Shaping a minibinder against a winged helix-turn-helix protein

The target was a winged helix-turn-helix domain-containing protein from Pseudomonadota, possibly represented here by just one domain. The binder was an 81-residue minibinder.

Target sequence: MLPSYQDLMKPVLEAAKNEEVKLSNVVDLLAERFNLSEDERTELLPSGRQAAFTNRVGWAKTYLTKAGLLDSTRRGHFVITELGQDALISGEEINNQYLKHFDDFNAFTKQKNGDSSKVEETTLQRQTKFCARPTNKSTMN

Starting binder sequence: GYAAIYNFIIENPEEFIELAQSRGYNVDDETFFAIFIAFDLDDDEDEDDEAVARRAIREFTRLHRMSFSDLMDIIAELEAQ

The two are predicted to dock like this:
């Protein structure tokens, strides 16, 4: 019943496409958009530490930021990047498979390949040129 | 500052979690995000970013019985990579 964090990626990106937004407001907005019941909105993670929906929105925002589709501007605030705008215009599903197009995201996930290879095949189509790198200077070196 | 440390951690969460786990800390992603997204969800009116980040980092290190020095070693290793 609750959307997964991958289901939330495109909605979170869309919420930030016109102006800087605050994470707590996005959580409220998406809870309404997905028509969550009171029980669903307050359902906790198994650990009991946090509402599951809030946690999933946070994961979606974090993955989008790492992929360079969002920019964290200040505490709890973020806004879409030019790369994120391109992703929305493309019409593609935005999920972990889509995010693998971006070098920063692959480094972040360190998937499979035994962590030795950062790459996959960036043969994925026409990628937007130089989009995400400037935001993560100190991270990948 | 604590805010800079927080920003680095949250921009590199999977890398941080993996490295912390490799050093024997029982960090999982559920707990990690529950503690650190509290910074983004904090709407206390006049609290500055440094204080909020310090609280998140102290809770994280306390929960995992990690010293601040060990935390900074993990961060330094990630920066070098």
């Amino acid at each position: 019943m609750l959307p997964s964090y991958q289901d939330l990626m495109k909605p979170v990106l869309e919420a930030a496409k016109n102006e800087e937004v605050k994470l707590s407001n996005v959580v409220d907005l998406l809870a309404e958009r997905f028509n969550l019941s009171e029980d669903e909105r307050t359902e906790l993670l198994p650990s009991g530490r946090q509402a599951a929906f809030t946690n999933r929105v946070g994961w979606a925002k974090t993955y989008l930021t790492k992929a360079g589709l969002l920019d964290s501007t200040r505490r709890g605030h973020f806004v879409i990047t030019e790369l994120g705008q391109d992703a929305l215009i493309s019409g593609e599903e935005i999920n972990n498979q889509y995010l693998k197009h971006f070098d920063d995201f692959n480094a972040f996930t360190k998937q499979k390949n035994g962590d030795s290879s950062k790459v996959e095949e960036t043969t994925l189509q026409r990628q937007t040129k130089f989009c995400a790198r400037p935001t993560n200077k100190s991270t990948m070196n | 500052g604590y805010a800079a440390i927080y920003n680095f951690i949250i921009e590199n969460p999977e890398e941080f979690i993996e490295l912390a786990q490799s050093r024997g800390y029982n960090v999982d992603d559920e707990t990690f995000f529950a503690i650190f997204i509290a910074f983004d969800l904090d709407d206390d009116e006049d609290e500055d970013d440094e204080a909020v980040a310090r609280r998140a980092i102290r809770e994280f290190t306390r929960l995992h019985r990690m010293s601040f020095s060990d935390l900074m070693d993990i961060i330094a290793e990630l920066e070098a990579q």

The site centred on a target helix bearing Gly58, Trp59, Lys61, Thr62 and Tyr63, together with nearby Leu23 and the loops carrying Arg49 and Arg75. The binder met it mainly through its third helix and the acidic loop that followed. All structures and effects described here came from computational prediction, not measurement. Each step was built on the best design so far, the current lead, which at first was the starting binder.

Step 1. The mutations were N12Q/E15R/D40E/L41Q. Binder Asp40 had formed a salt bridge with target Lys61 and a hydrogen bond to the Gly76 backbone, while binder Leu41 rested on target Leu23 and Ser24. Binder Glu15 only grazed target Lys66, and Asn12 had no stable partner. Swapping in the set left a weaker predicted binder, with no reliable placement on the target. Lengthening the acid or making the leucine polar may have spoiled the fit, but the effects could not be separated.

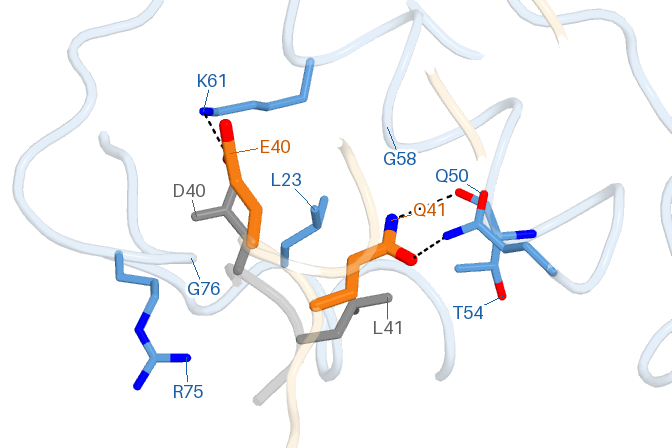
D40E/L41Q near target Leu23, Lys61 and Gly76, with old side chains gray, new ones orange and target residues blue. Throughout, dashed lines are the polar contacts of just the one model drawn; the description keeps to bonds found in a majority of the models.

Step 2. E14N replaced a glutamate in the binder's second helix that hydrogen-bonded to target Tyr63. Were the binder to take it on, the predicted result would be a large loss of binding. The complex could no longer be modelled with confidence. Asparagine can hydrogen-bond but is one carbon shorter, so it probably struggled to reach the tyrosine.

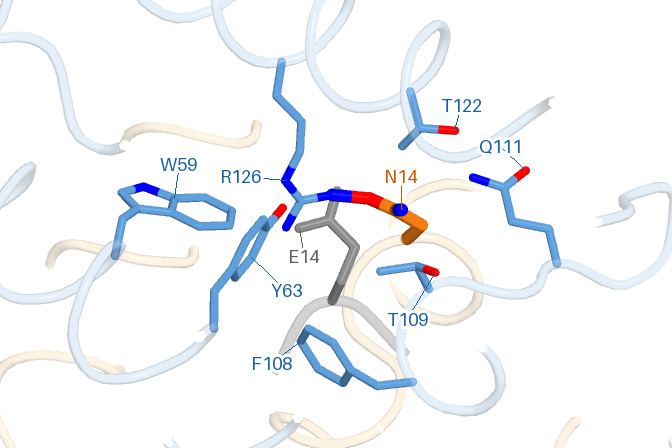
E14N with target Trp59 and Tyr63.

Step 3. E11L/E14M/F39V/D43Y altered binder Glu14, the partner of target Tyr63, and binder Phe39, which lay against target Arg75. Binder Glu11 brushed target Lys66, and Asp43 made no lasting contact. After these mutations, predicted affinity was much lower, and the binding mode was uncertain. Losing both a hydrogen bond and an aromatic surface for the arginine was a plausible cause.

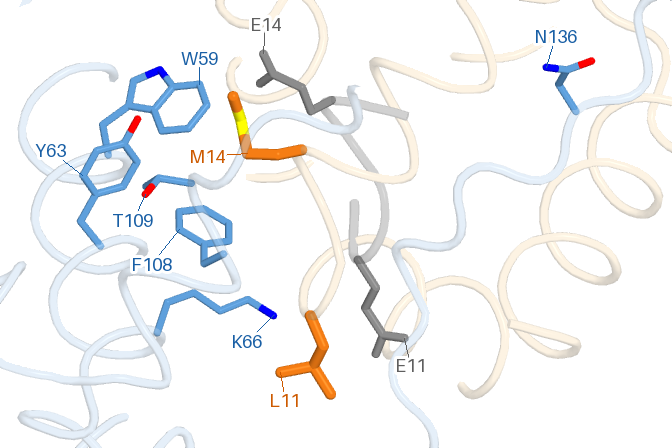
E11L/E14M near target Trp59, Tyr63 and Lys66.

Step 4. Q81Y changed the binder's last residue, which had no regular contact with the target. This terminal mutation left predicted binding about as it was, and was not kept. The tyrosine found no steady partner either, which likely explained the indifference, although the binder shifted and its Asp43 gained a salt bridge to target Lys22.

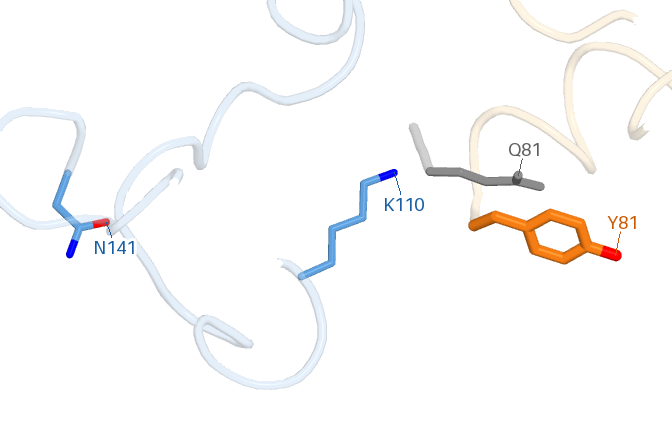
Q81Y with target Lys110 and Asn141.

Step 5. I10S replaced an isoleucine in the binder's first helix that lightly touched target Thr62. Swapped into the current lead, it impaired predicted binding, and no dependable arrangement emerged. So slight a contact hardly explained the loss; the isoleucine may also have supported the binder's own helix packing.

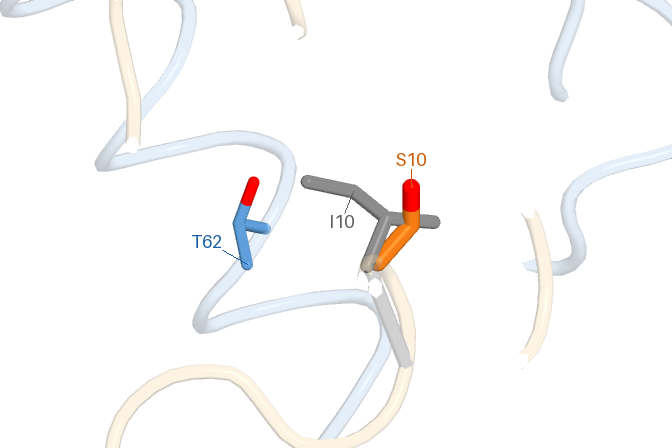
I10S beside target Thr62, with the variant laid onto the earlier design's pose.

Step 6. E14S returned to the binder glutamate that hydrogen-bonded to target Tyr63. Swapping in serine left a weaker predicted binder that could not be placed confidently. Insufficient reach was again a likely reason, although length could not explain why serine cost less than the longer asparagine.

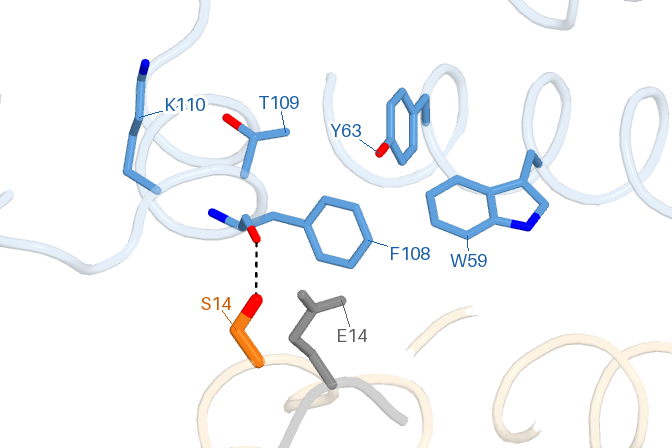
E14S with target Trp59 and Tyr63.

Step 7. D40Y replaced the binder aspartate that engaged both target Lys61 and the Gly76 backbone. With this mutation alone, the expected result was a large loss of binding, and the model settled on no trustworthy complex. A bulky, neutral ring cannot form the salt bridge and probably fitted poorly where a small carboxylate had served two partners.

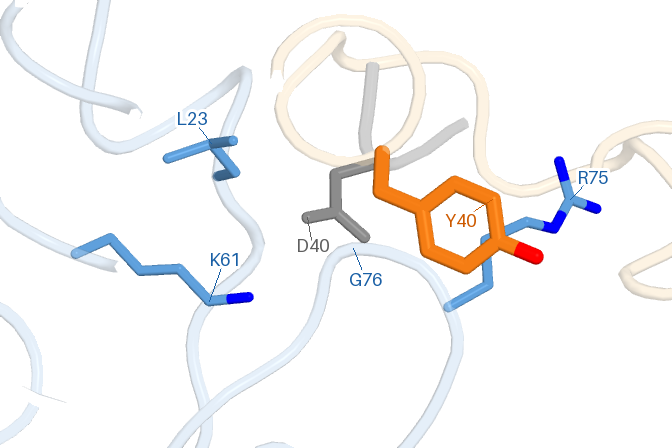
D40Y near target Lys61 and Gly76, with the variant laid onto the earlier design's pose.

Step 8. F8D/I10L/E11D/L41Y changed three residues in the binder's first helix, plus Leu41, which sat against target Leu23 and Ser24. Binder Ile10 and Glu11 skimmed target Thr62 and Lys66, respectively, and Phe8 had no steady contact. Afterwards, computed affinity was far lower and the docking unreliable. Tyrosine may have crowded the leucine's site, or a charge at position 8 may have unsettled the binder's fold.

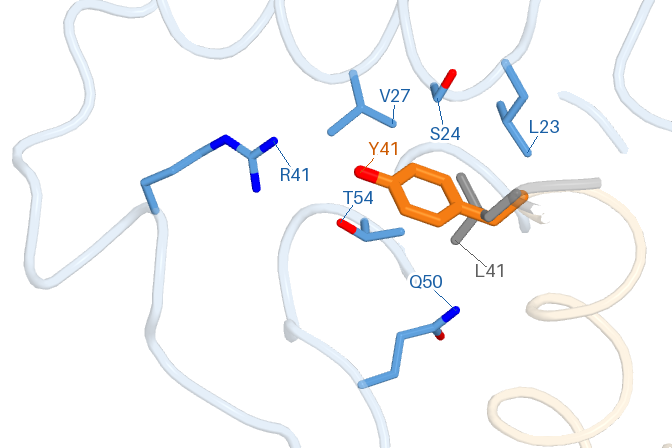
L41Y near target Leu23 and Ser24.

Step 9. F33W enlarged a ring in the binder's third helix that leaned on target Trp59 and Thr62. This aromatic exchange weakened predicted binding and left the binder's position in doubt. The larger indole was probably too bulky to lie against the target helix.

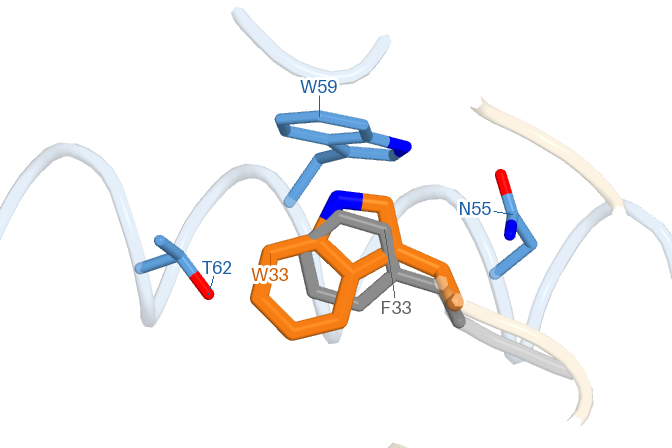
F33W with target Asn55, Trp59 and Thr62.

Step 10. L63N replaced a leucine in the binder's fourth helix that lay against target Arg49. Swapped into the current lead, it boosted predicted binding and was carried forward. The asparagine hydrogen-bonded to Arg49, suggesting that this charged side chain preferred a polar partner. The binder also shifted, adding contacts from its Pro13, Glu30 and Phe33 to target Lys66, Pro46 and Tyr63, respectively, while its Asp49 stopped packing against target Arg75.

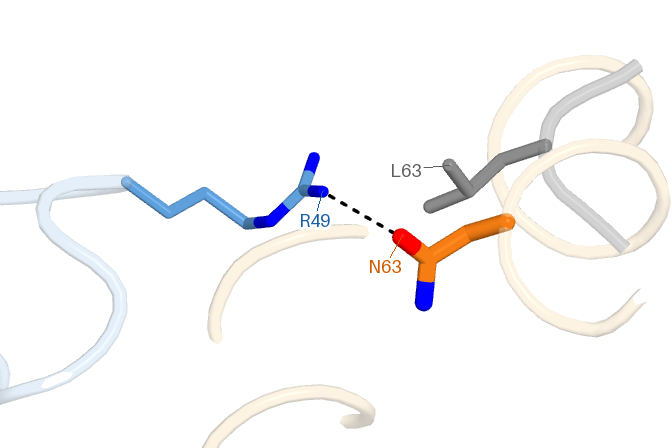
L63N beside target Arg49.

Step 11. I35L/F39L/L41Y/E59H touched several parts of the interface. Binder Ile35 packed against target Arg49 and binder Glu59 formed a salt bridge with it; binder Phe39 met target Arg75, and binder Leu41 met target Leu23 and Thr54. Swapping in all four left a much weaker predicted binder with no credible placement. The lost acid and lost ring were both suspects, as was Tyr41, though it was never tested alone.

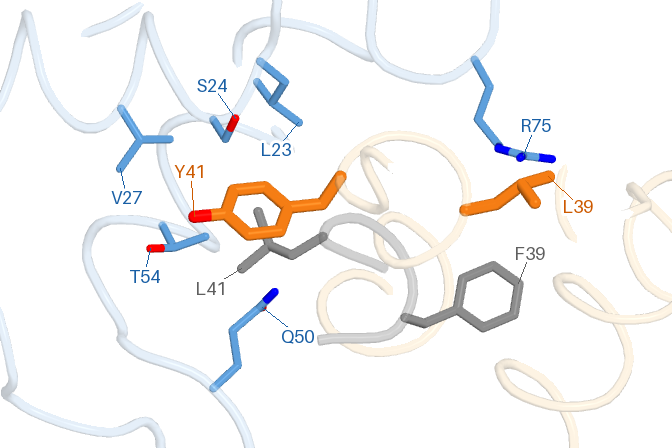
F39L/L41Y near target Leu23, Thr54 and Arg75.

Step 12. E14F/D29E/F33M/I37M reworked the face meeting the target's central helix. Binder Glu14 had bonded to target Tyr63, and binder Asp29 had touched target Trp59. Binder Phe33 had covered target Trp59, Thr62 and Tyr63, and binder Ile37 target Asn55 and Gly58. The predicted result was a large improvement in binding, and this variant became the current lead.

In the shifted complex, binder Phe14 and Glu29 both packed against target Trp59 and Lys112, with Phe14 also meeting Tyr63 and Glu29 forming a salt bridge to Lys112. Binder Met33 lay across target Asn55, Gly58 and Trp59, and binder Met37 reached target Leu23, Thr54 and Gly58. Binder Phe32 also came against target Trp59, while binder Glu15 lost a salt bridge to target Lys66. Flexible methionines may have moulded to the surface exposed at Gly58, which has no side chain, but the credit belonged to the set.

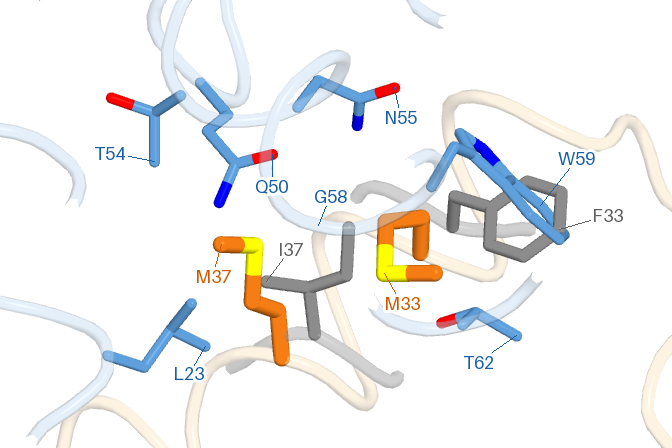
F33M/I37M with target Leu23, Thr54, Asn55, Gly58 and Trp59.

Step 13. E15H replaced a binder glutamate that now had no stable target partner. After the mutation, predicted affinity was about the same, and the current lead stayed. Binder His15 and Phe14 both gained packing and backbone hydrogen bonds with target Gln111, and binder Glu11 formed a salt bridge with target Lys66. These additions at the rim apparently counted for little.

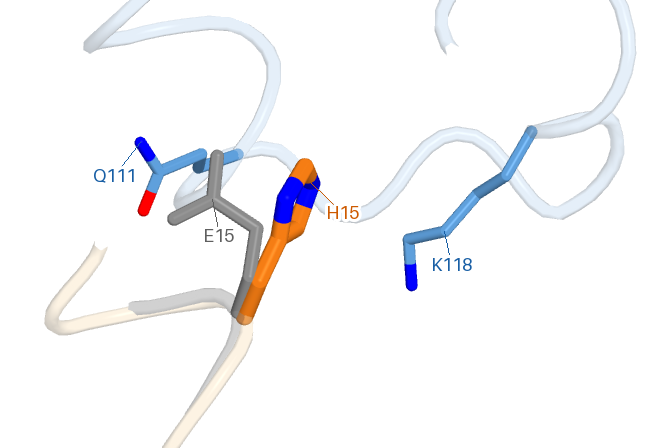
E15H near target Gln111 and Lys118, with the old binder laid onto the new pose.

Step 14. M37R/D40S/D43N/D44E changed binder Met37, nestled against target Leu23, Thr54 and Gly58, and three binder aspartates. These bonded to the target's Gly76 backbone (Asp40), Lys22 (Asp43) and Arg75 (Asp44, through backbone). The combination sharply weakened predicted binding, leaving no convincing complex. Adding a positive charge and removing two negative ones probably suited this basic surface badly.

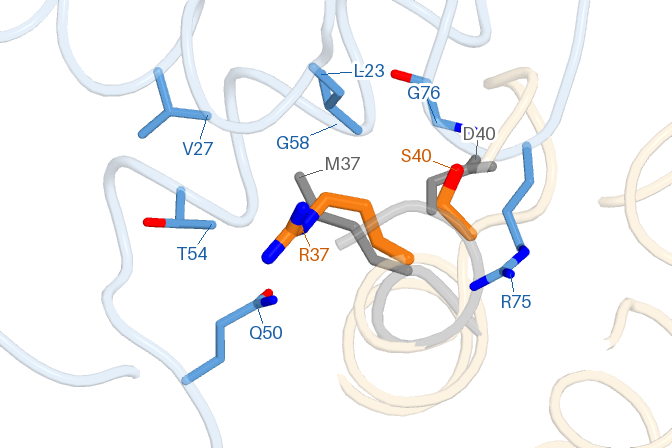
M37R/D40S near target Leu23, Thr54, Gly58 and Gly76, with the variant laid onto the earlier design's pose.

Step 15. N12G/P13R/D43E/E45L altered binder Pro13, which rested on target Trp59, and binder Asp43, paired with target Lys22. Binder Asn12 grazed target Lys66, and binder Glu45 grazed target Lys22 and Arg75. Swapped into the current lead, the set severely impaired predicted binding, and the orientation became uncertain. Glycine and the loss of proline may have loosened the start of the binder's second helix, though no single cause was isolated.

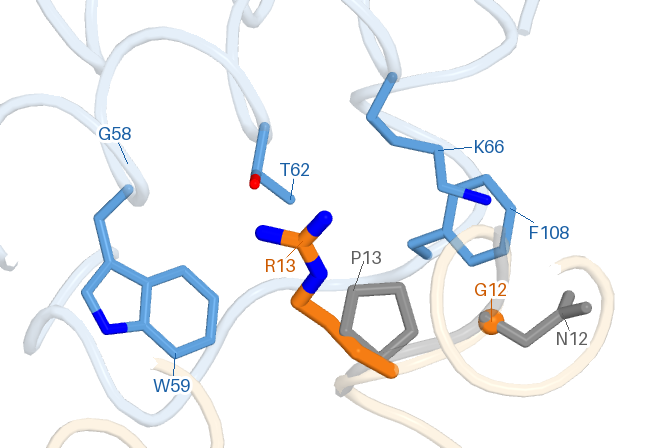
N12G/P13R near target Trp59, Thr62 and Lys66, with the variant laid onto the earlier design's pose.

Step 16. F14Q/E45Q replaced the binder ring lying against target Trp59, Tyr63 and Lys112, and the loop glutamate at the fringe of target Lys22 and Arg75. Swapping in the pair left a stronger predicted binder, which became the current lead. Binder Gln14 restored the hydrogen bond to target Tyr63, while binder Gln45 only brushed target Arg74, Arg75 and His77. As the binder shifted, its Asp40 gained contact with target Leu23 and its Glu29 lost the salt bridge to target Lys112. Glutamine shares glutamate's reach, which plausibly suited position 14.

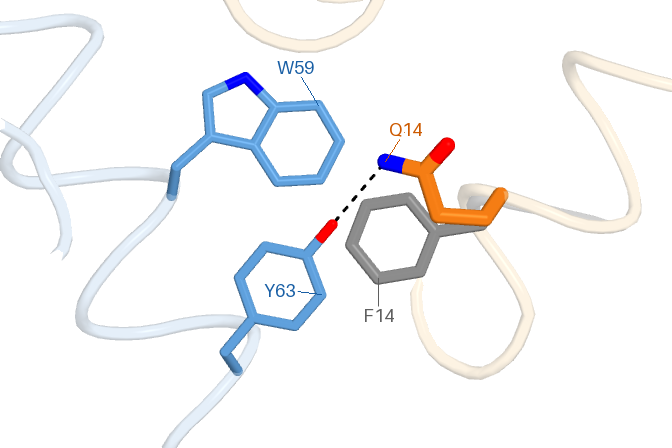
F14Q with target Trp59 and Tyr63, the old binder laid onto the new pose.

Step 17. G1S/Q14F changed the binder's first residue, which had no steady contact, and Gln14, the hydrogen-bond partner of target Tyr63. The expected result was a loss of binding, and the pair was dropped. Binder Phe14 packed against target Trp59, Tyr63, Phe108 and Lys112, but the binder moved and its Glu29 lost a backbone hydrogen bond with target Trp59. Because Ser1 still had no stable partner, the likeliest reading was that the hydrogen bond to Tyr63 outweighed broader aromatic packing.

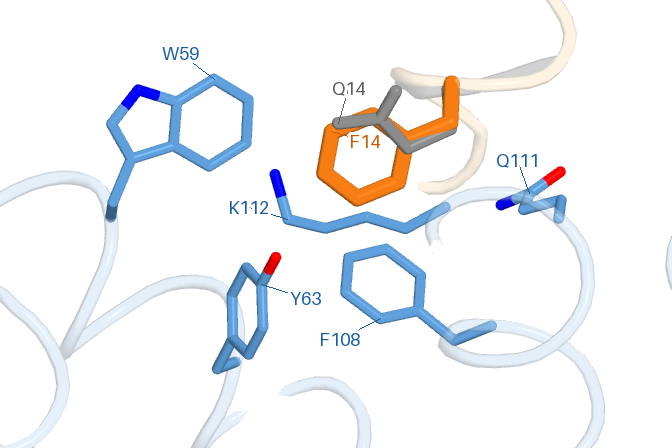
Q14F with target Trp59, Tyr63, Phe108 and Lys112, the old binder laid onto the new pose.

The best design overall came from step 16 and carried E14Q/D29E/F33M/I37M/E45Q/L63N. Its interface was modelled confidently, and its predicted binding was far better than that of the start.

Final binder sequence: GYAAIYNFIIENPQEFIELAQSRGYNVDEETFMAIFMAFDLDDDQDEDDEAVARRAIREFTRNHRMSFSDLMDIIAELEAQ

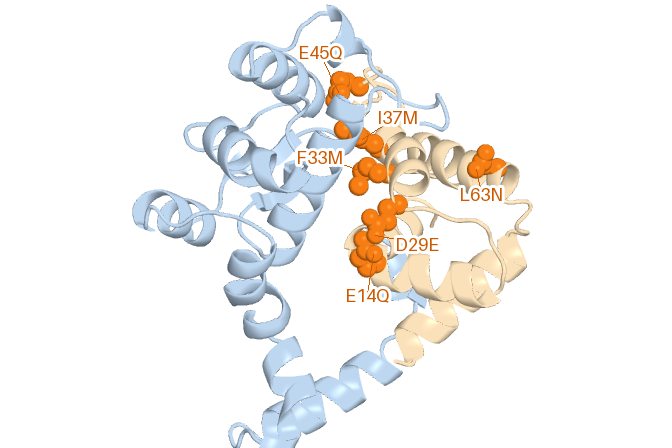
The final complex, with the target pale blue, the binder pale orange and side chains that differ from the start as orange spheres.

The predictions favored a hydrophobic centre with well-matched polar partners around it. Binder Met33 and Met37 covered the target surface around Gly58, and binder Pro13, Ile17, Glu29 and Phe32 surrounded target Trp59, although the methionines and Glu29 were only tested together. Binder position 14 did best with a long polar side chain reaching target Tyr63, and binder position 63 with an amide for target Arg49, which binder Glu59 also engaged. Binder Asp40 supplied a small acid for target Lys61 and Gly76, and binder Leu41 an aliphatic contact for target Leu23. Target Arg75 was held by the binder's Phe39, Asp42 and Asp49, and target Lys22 by binder Asp43.

The predictions disfavored short side chains at binder position 14, serine at 10, tryptophan at 33 and tyrosine at 40. Less directly, they argued against tyrosine or glutamine at 41, arginine at 13 or 37, a smaller residue at 39, and stripping acids from the face that met the target's lysines and arginines.